Q: A glutamate sits in the middle of this site, with acidic neighbours around it and hydrophobic patches on either side. It belongs to a rubrerythrin diiron-binding domain-containing protein from a Nitrososphaerota archaeon.

The target sequence is: METYLGEEPDTQGALEFLCLGEGGEVTHYEVLTAVAKEVKNKKFGTKVRAILKEEDRHLALCTKLAKDNASSE

The starting minibinder, our first baseline, is: SNKPMTKEQKDAFKKLIKAHAGQDKTYKEQRKVLKKMAKKAGAKGGADAIKAAIAELQKIVKSMKSHSDVRMAFLKKQFPNEVKKVLAQ

Structure prediction before any mutation:
Amino acid sequence: METYLGEEPDTQGALEFLCLGEGGEVTHYEVLTAVAKEVKNKKFGTKVRAILKEEDRHLALCTKLAKDNASSE
Amino acid sequence: SNKPMTKEQKDAFKKLIKAHAGQDKTYKEQRKVLKKMAKKAGAKGGADAIKAAIAELQKIVKSMKSHSDVRMAFLKKQFPNEVKKVLAQ
Repeated sequence: METYLGEEPDTQGALEFLCLGEGGEVTHYEVLTAVAKEVKNKKFGTKVRAILKEEDRHLALCTKLAKDNASSE
Repeated sequence: SNKPMTKEQKDAFKKLIKAHAGQDKTYKEQRKVLKKMAKKAGAKGGADAIKAAIAELQKIVKSMKSHSDVRMAFLKKQFPNEVKKVLAQ
């Protein structure tokens, strides 16, 4: 969220903030899958990857919303 | 269109921003703790070290999912028609 947008946030800015949030979590889950390998716990690694797929879907939703809003008139 | 948000949407978004305050710092701290615990479990081994690392992983995942749930709740409540349109595809 840009400083100049913080006084009167608009729909595009809000949707992009959500995209950044979802994208950041996808990246963090990717790092967690790598750490899960170090712990040698296959069940936990599988659970984290399942949640990562769910977060990928959330990122896709937010991205679609942001793209649709950016192109609508 | 890039319409201004309604007062309700703006208020909800300001609360959402507050709920995410310090999130990047929190994730950085979580990664440091987890990396240290995983290194200890892998290098020195032992059931207790592995168990502690798994418990920490579970706490981190729960926290991240809680933040995601707040964002999804915001979208569904404040932009319900837009969400419904995308999900119908």

How are mutations in the binder judged?

A: Each effect comes from a computed assessment of a predicted interface, so neither structures nor outcomes are measured.

Q: Binder Phe13 rests on target Pro9, Ala14 and Phe17, and binder Met64 on target Glu25, His28 and Tyr29. Does Phe13Asn/Met64Ile raise, lower or preserve binding?

A: It lowers predicted binding sharply. Ile64 keeps the same partners, but Asn13 loses target Phe17 and only grazes the others. The missing ring is the likelier cause, though neither mutation is isolated.

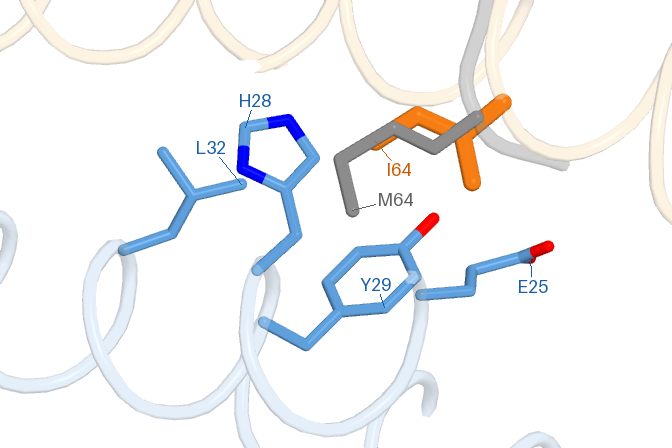
Met64Ile beside target Glu25, His28 and Tyr29, with the old side chain gray, the new one orange and target residues blue. The close-ups each come from a single predicted structure, whose polar contacts are dashed; some don't hold up in repeat predictions, and the text doesn't count them.

Q: Met72, in the binder's second helix, touches target Glu22 and His58. Does Met72Lys enhance affinity?

A: No, predicted affinity is comparable, and the baseline stays. Lysine still meets target His58, its long chain perhaps standing in for methionine.

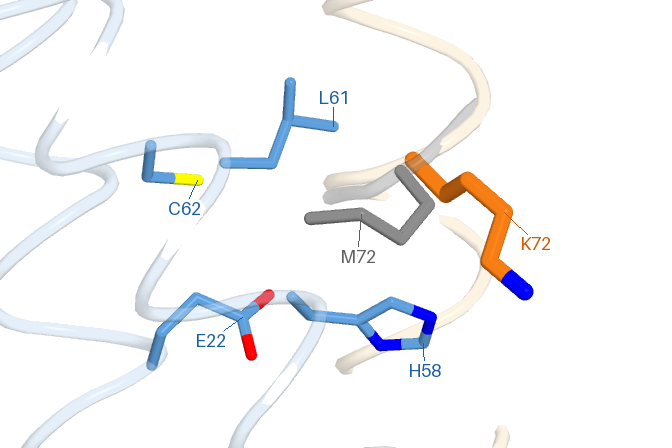
Met72Lys near target Glu22 and His58.

Q: Binder Leu16 lies against target Phe17 and Leu18, while binder Glu82 grazes target Leu65. Do we lose affinity with Leu16Tyr/Glu82Phe?

A: Yes, predicted affinity falls steeply. The candidate cannot be placed reliably, so contacts offer no explanation.

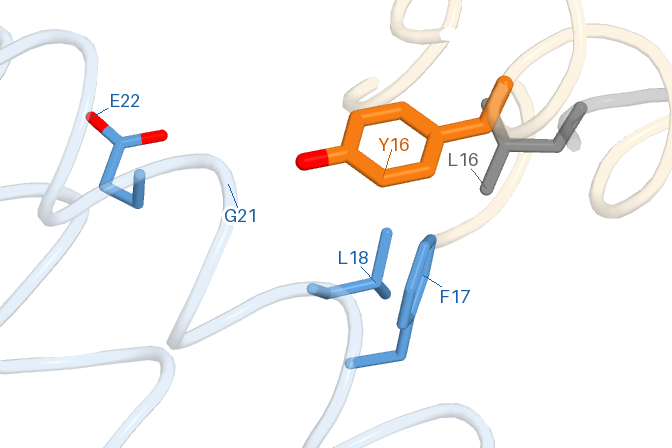
Leu16Tyr near target Phe17 and Leu18.

Q: Binder Ser68 hydrogen-bonds to target Glu55 and His58, and binder Phe74, like Leu16, touches target Leu18. Tighter or looser after Leu16Phe/Ser68Met/Phe74Leu?

A: Looser, as modelled. Phe16 has no stable contact, Met68 trades hydrogen bonds for packing, and Leu74 hardly reaches target Leu18. Any of these could contribute.

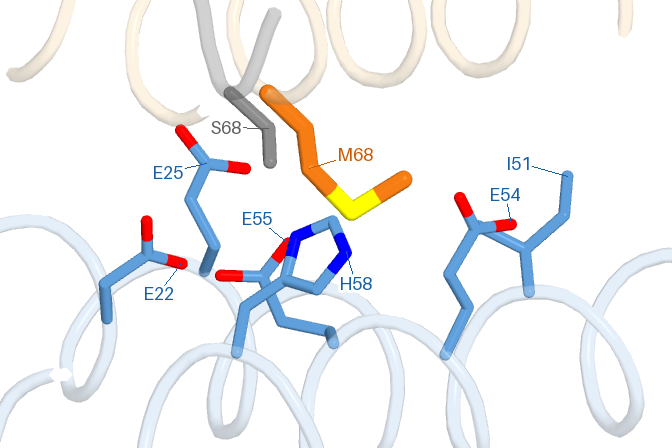
Ser68Met near target Glu54, Glu55 and His58.

Q: Binder Arg71 forms salt bridges with target Glu22 and Glu25. Binder Ser1 touches target Glu73, and binder Leu75 meets target Leu18 and Leu65. What does Ser1Leu/Arg71Glu/Leu75Met do to binding?

A: It greatly lowers predicted binding. Met75 retains its partners and Leu1 makes only glancing contact, while Glu71 faces target Glu22, Glu25 and Glu55. Charge repulsion is a likely contributor.

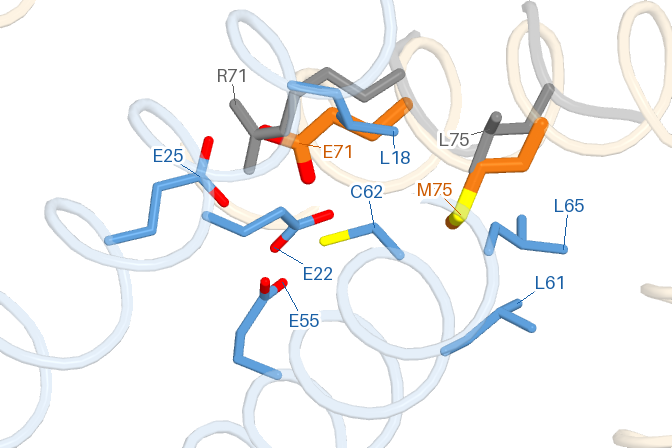
Arg71Glu/Leu75Met near target Leu18, Glu22, Glu25, Glu55 and Leu65.

Q: Binder Lys10 pairs with target Glu8 and touches Pro9. Is affinity enhanced by Lys10Val/Leu16Phe, which also replaces the leucine beside target Phe17 and Leu18?

A: No, it is predicted to be much diminished. The salt bridge disappears, and binder Phe16 and His20 both miss target Phe17. A rigid ring may fit position 16 poorly, but the effects are not separated.

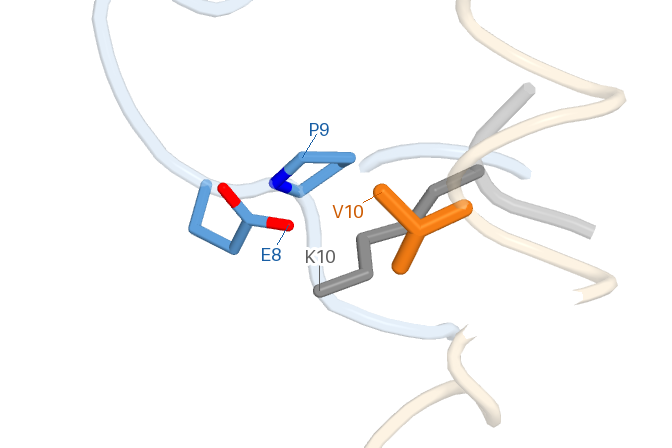
Lys10Val beside target Glu8 and Pro9.

Q: Binder Tyr27 hydrogen-bonds to target Glu25 and leans on His28; binder Met72 meets target Glu22 and His58. If we make Tyr27Lys/Met72Thr, do we lose affinity?

A: Yes, computed affinity drops far. Lys27 keeps only target His28, and Thr72 scarcely reaches target His58. Both the lost hydrogen bond and threonine's shortness may matter.

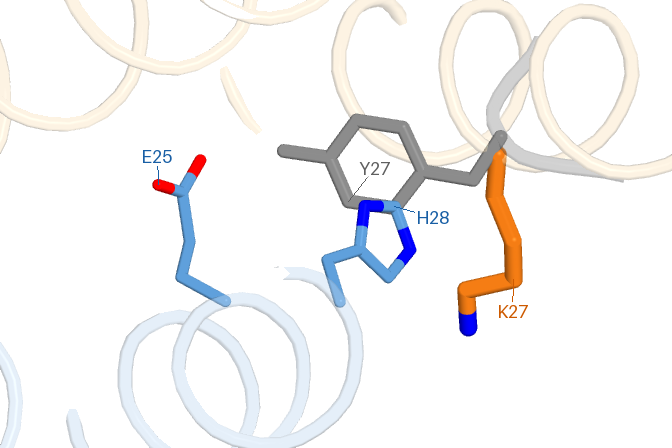
Tyr27Lys beside target Glu25 and His28.

Q: Phe13Trp/Arg71Ile changes the ring beside target Phe17 and the arginine bridging target Glu22 and Glu25. Tighter or looser?

A: Looser in the prediction. Trp13 adds target Leu5 and Leu18 as partners, but Ile71 cannot form salt bridges, which probably outweighs the extra packing.

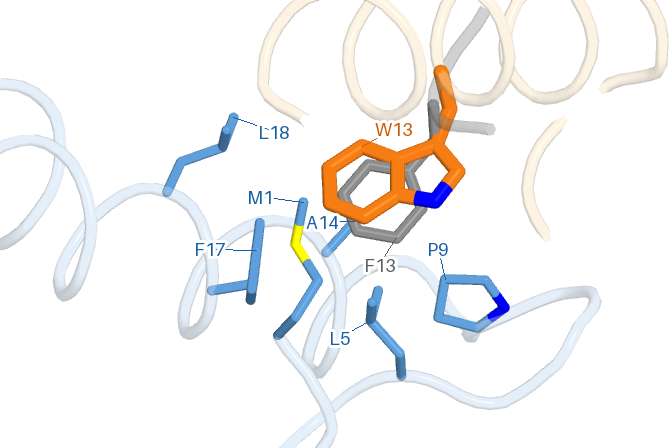
Phe13Trp among target Leu5, Pro9, Ala14, Phe17 and Leu18.

Q: Ser68Ala/Arg71Met/Phe74Met replaces side chains that engage the target's glutamates, His58 and Leu18. Is binding raised, lowered or preserved?

A: Predicted binding is greatly lowered, and no dependable arrangement emerges. Removing polar partners for the acidic patch is a plausible cause, but contacts cannot confirm it.

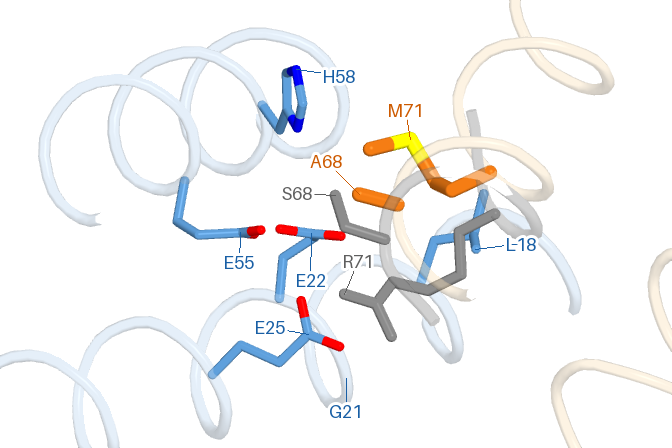
Ser68Ala/Arg71Met near target Glu22, Glu25, Glu55 and His58.

Q: Gln23, in the binder's first helix, just brushes target Glu25. Does Gln23Glu show enhanced affinity?

A: Yes, predicted affinity is enhanced, and this becomes the baseline. Glu23 puts a like charge near target Glu25, so its own contacts don't explain the gain. New hydrogen bonds from binder Ser68 to target Glu22 and Glu25 may help.

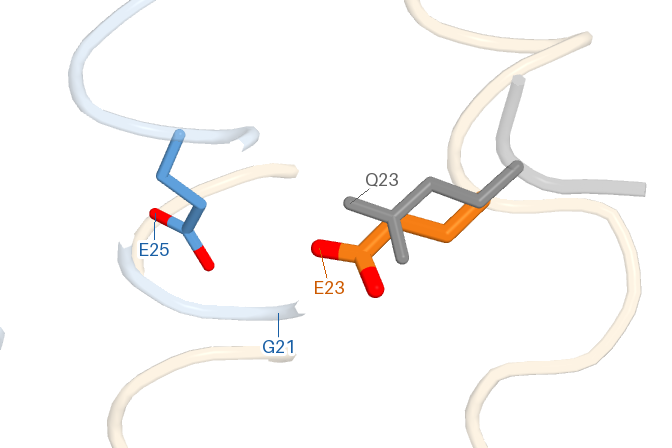
Gln23Glu near target Gly21 and Glu25.

Q: Neither Lys28 nor Lys65 of the binder holds a lasting target contact. Does Lys28Glu/Lys65Arg cost affinity?

A: No, we gain it in the prediction, and both mutations join the baseline. Glu28 still has no stable partner, while Arg65 lies against target Ile51 and forms a salt bridge with Glu54. Arginine's reach may be responsible, though it is not tried alone.

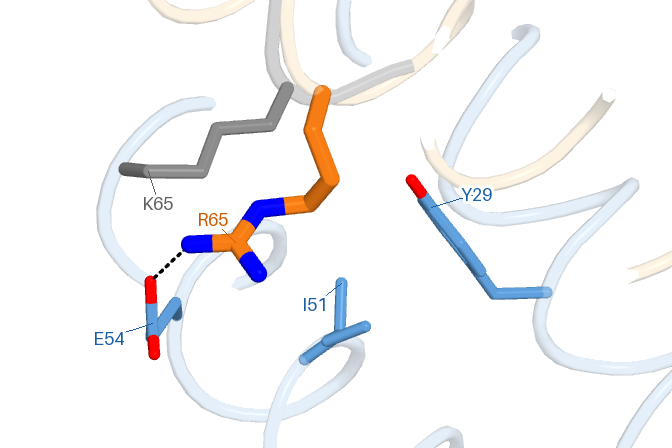
Lys65Arg near target Tyr29, Ile51 and Glu54.

Q: Binder Ser1 now contacts target Ser72 and Glu73, binder Arg71 holds its salt bridges, and binder Phe79 touches target Thr11. Tighter or looser after Ser1Asn/Arg71Phe/Phe79Gln?

A: Far looser, as computed. The placement is too uncertain to read contacts, although phenylalanine cannot supply arginine's charge.

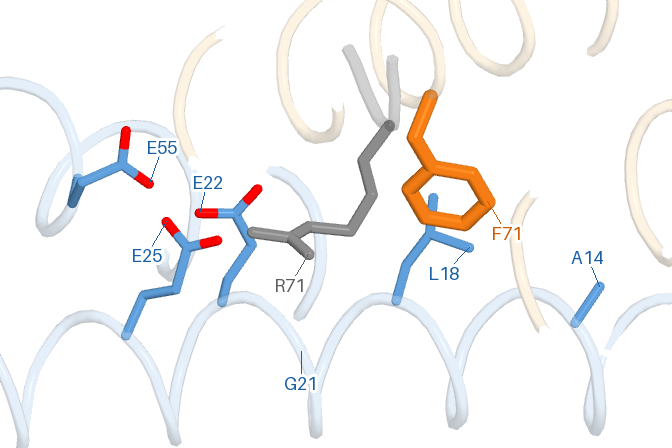
Arg71Phe, laid onto the earlier design's pose, near target Glu22, Glu25 and Glu55.

Q: Binder Gln30 sits against target His28 and Leu32, and binder His67 skims target Glu25. Does Gln30Ile/His67Phe raise, lower or preserve binding?

A: It lowers modelled binding substantially. The binder sits differently, with Ile30 on target Phe44 and Phe67 on target His28. The added hydrophobic groups may encourage another, poorer fit.

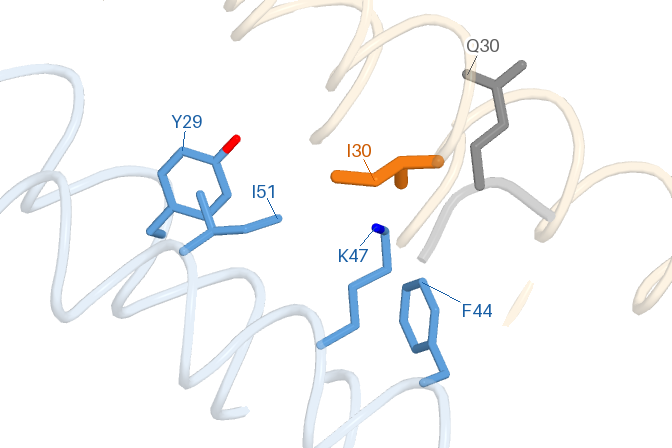
Gln30Ile near target Tyr29 and Phe44, with the old binder laid onto the new pose.

Q: Binder Met64 contacts target Glu25 and Tyr29, and the binder's terminal Gln89 brushes target Lys64. Does Met64Asn/Gln89Tyr improve on the baseline's affinity?

A: No, expected affinity is much diminished. Asn64 hardly reaches those partners, and Tyr89 finds no consistent one. A short polar side chain probably fills methionine's space poorly, though either mutation could contribute.

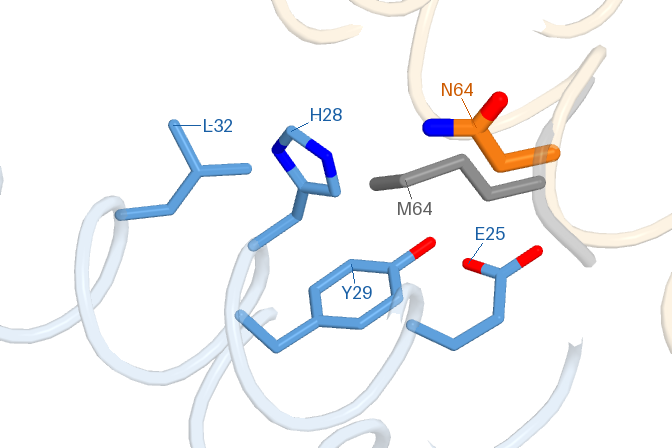
Met64Asn near target Glu25, His28 and Tyr29.

Q: Glu82, in the binder's third helix, only grazes target Leu65. Do we lose affinity with Glu82Lys?

A: No, predicted affinity is kept, but the mutation is not carried forward. Lys82 hydrogen-bonds to target Asn69, perhaps worth little at the rim, where water competes.

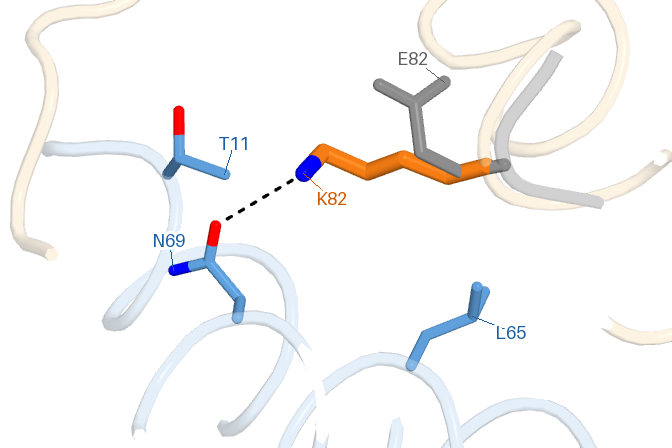
Glu82Lys near target Leu65 and Asn69.

Q: Binder Val61 nestles against target Tyr29 and Phe44. Tighter or looser after Val61Leu?

A: Neither, really, in the prediction, so valine stays. Leucine also reaches target Lys47 and Val48, but contacts slip elsewhere. There seems to be room for it without any net benefit.

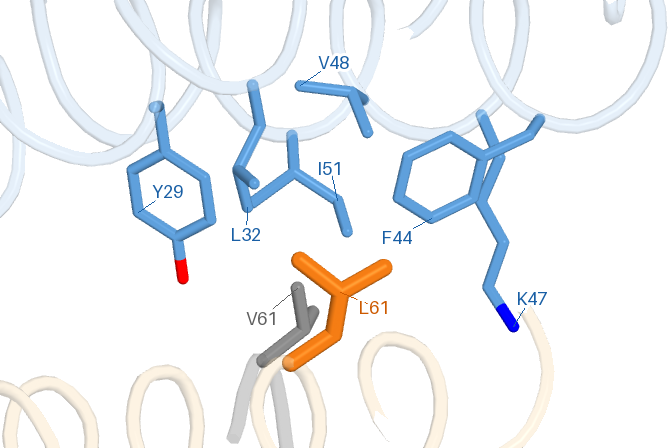
Val61Leu among target Tyr29, Phe44, Lys47 and Val48.

Q: Binder Leu57 touches target Leu32 and Phe44, and binder Leu75 meets target Leu18, Leu61 and Leu65. How does Leu57Ala/Leu75Ile affect binding?

A: It lowers predicted binding. Ala57 loses target Leu32, and Ile75 loses target Leu61. Leucine's length and shape may suit these hydrophobic patches better.

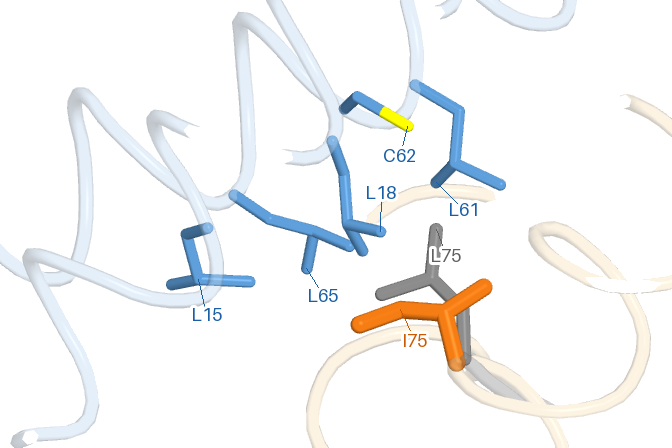
Leu75Ile among target Leu18, Leu61 and Leu65.

Q: Binder Lys10 now only skims target Glu8 and Pro9, binder His20 has no stable partner, and binder Glu82 grazes target Leu65. Does Lys10Val/His20Arg/Glu82Leu enhance affinity?

A: Yes, computed affinity is enhanced, and all three enter the baseline. Arg20 lies against target Phe17 and hydrogen-bonds to its backbone, Val10 meets target Pro9, and Leu82 makes only faint contacts. Arg20 is an appealing explanation, but is not isolated. Valine's success here also suggests that Lys10Val/Leu16Phe suffers from its phenylalanine, or from losing a salt bridge that this baseline already lacks.

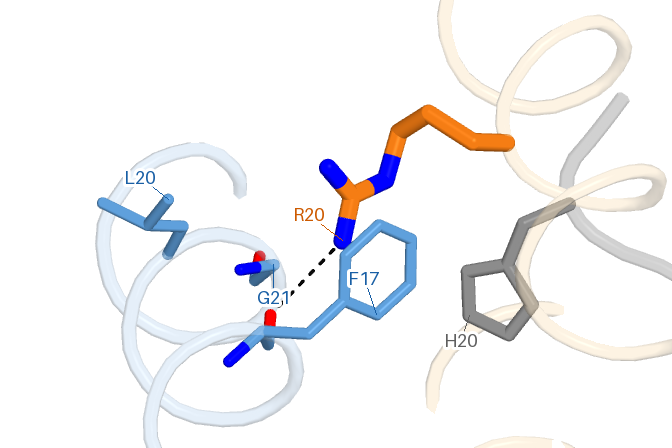
His20Arg near target Phe17, Leu20 and Gly21.

Q: Binder Arg71 now bridges target Glu22, Glu25 and Glu55. If we make Arg71Ile alone, do we lose affinity?

A: Yes, predicted affinity falls sharply, so arginine stays. Ile71 still touches target Leu18 and Glu22, but the salt bridges vanish, and binder Leu16 and Arg20 let go of target Phe17. Packing apparently cannot replace charge pairing here.

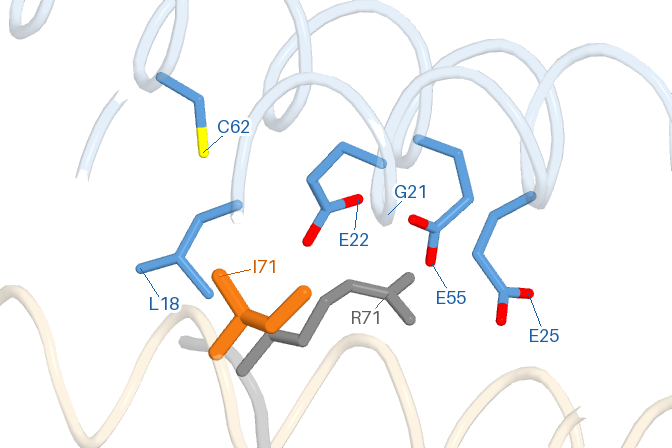
Arg71Ile near target Leu18, Glu22, Glu25 and Glu55.

Q: Which design comes out best overall?

A: The one carrying Lys10Val/His20Arg/Gln23Glu/Lys28Glu/Lys65Arg/Glu82Leu. It is predicted to bind far better than the start, with a confidently modelled interface.

Its sequence is: SNKPMTKEQVDAFKKLIKARAGEDKTYEEQRKVLKKMAKKAGAKGGADAIKAAIAELQKIVKSMRSHSDVRMAFLKKQFPNLVKKVLAQ

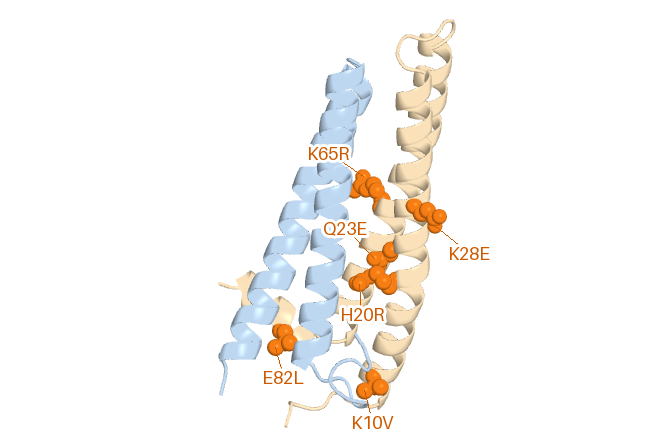
The final complex, with the target pale blue, the binder pale orange and side chains that differ from the start as orange spheres.

Q: What does this target want from a binder?

A: Most clearly, the predictions favor arginine at binder position 71, facing target Glu22, Glu25 and Glu55. Every candidate that puts an acidic or hydrophobic residue there fares worse.

With less certainty, because the mutations come in groups, they favor a small hydrogen-bonding residue at binder position 68, and arginines at 65 and 20 to reach target Glu54 and the backbone of Phe17. They also favor hydrophobic support on both flanks: binder Phe13, Leu16 and Leu75 around target Phe17 and Leu18, and binder Leu57 and Met64 across target Tyr29, Leu32 and Phe44.

Binder positions 61, 72 and 82 appear to allow some variety. The predictions argue against aromatic rings at binder position 16, shorter side chains at 13, 57 or 64, and giving up central salt bridges for more hydrophobic contact.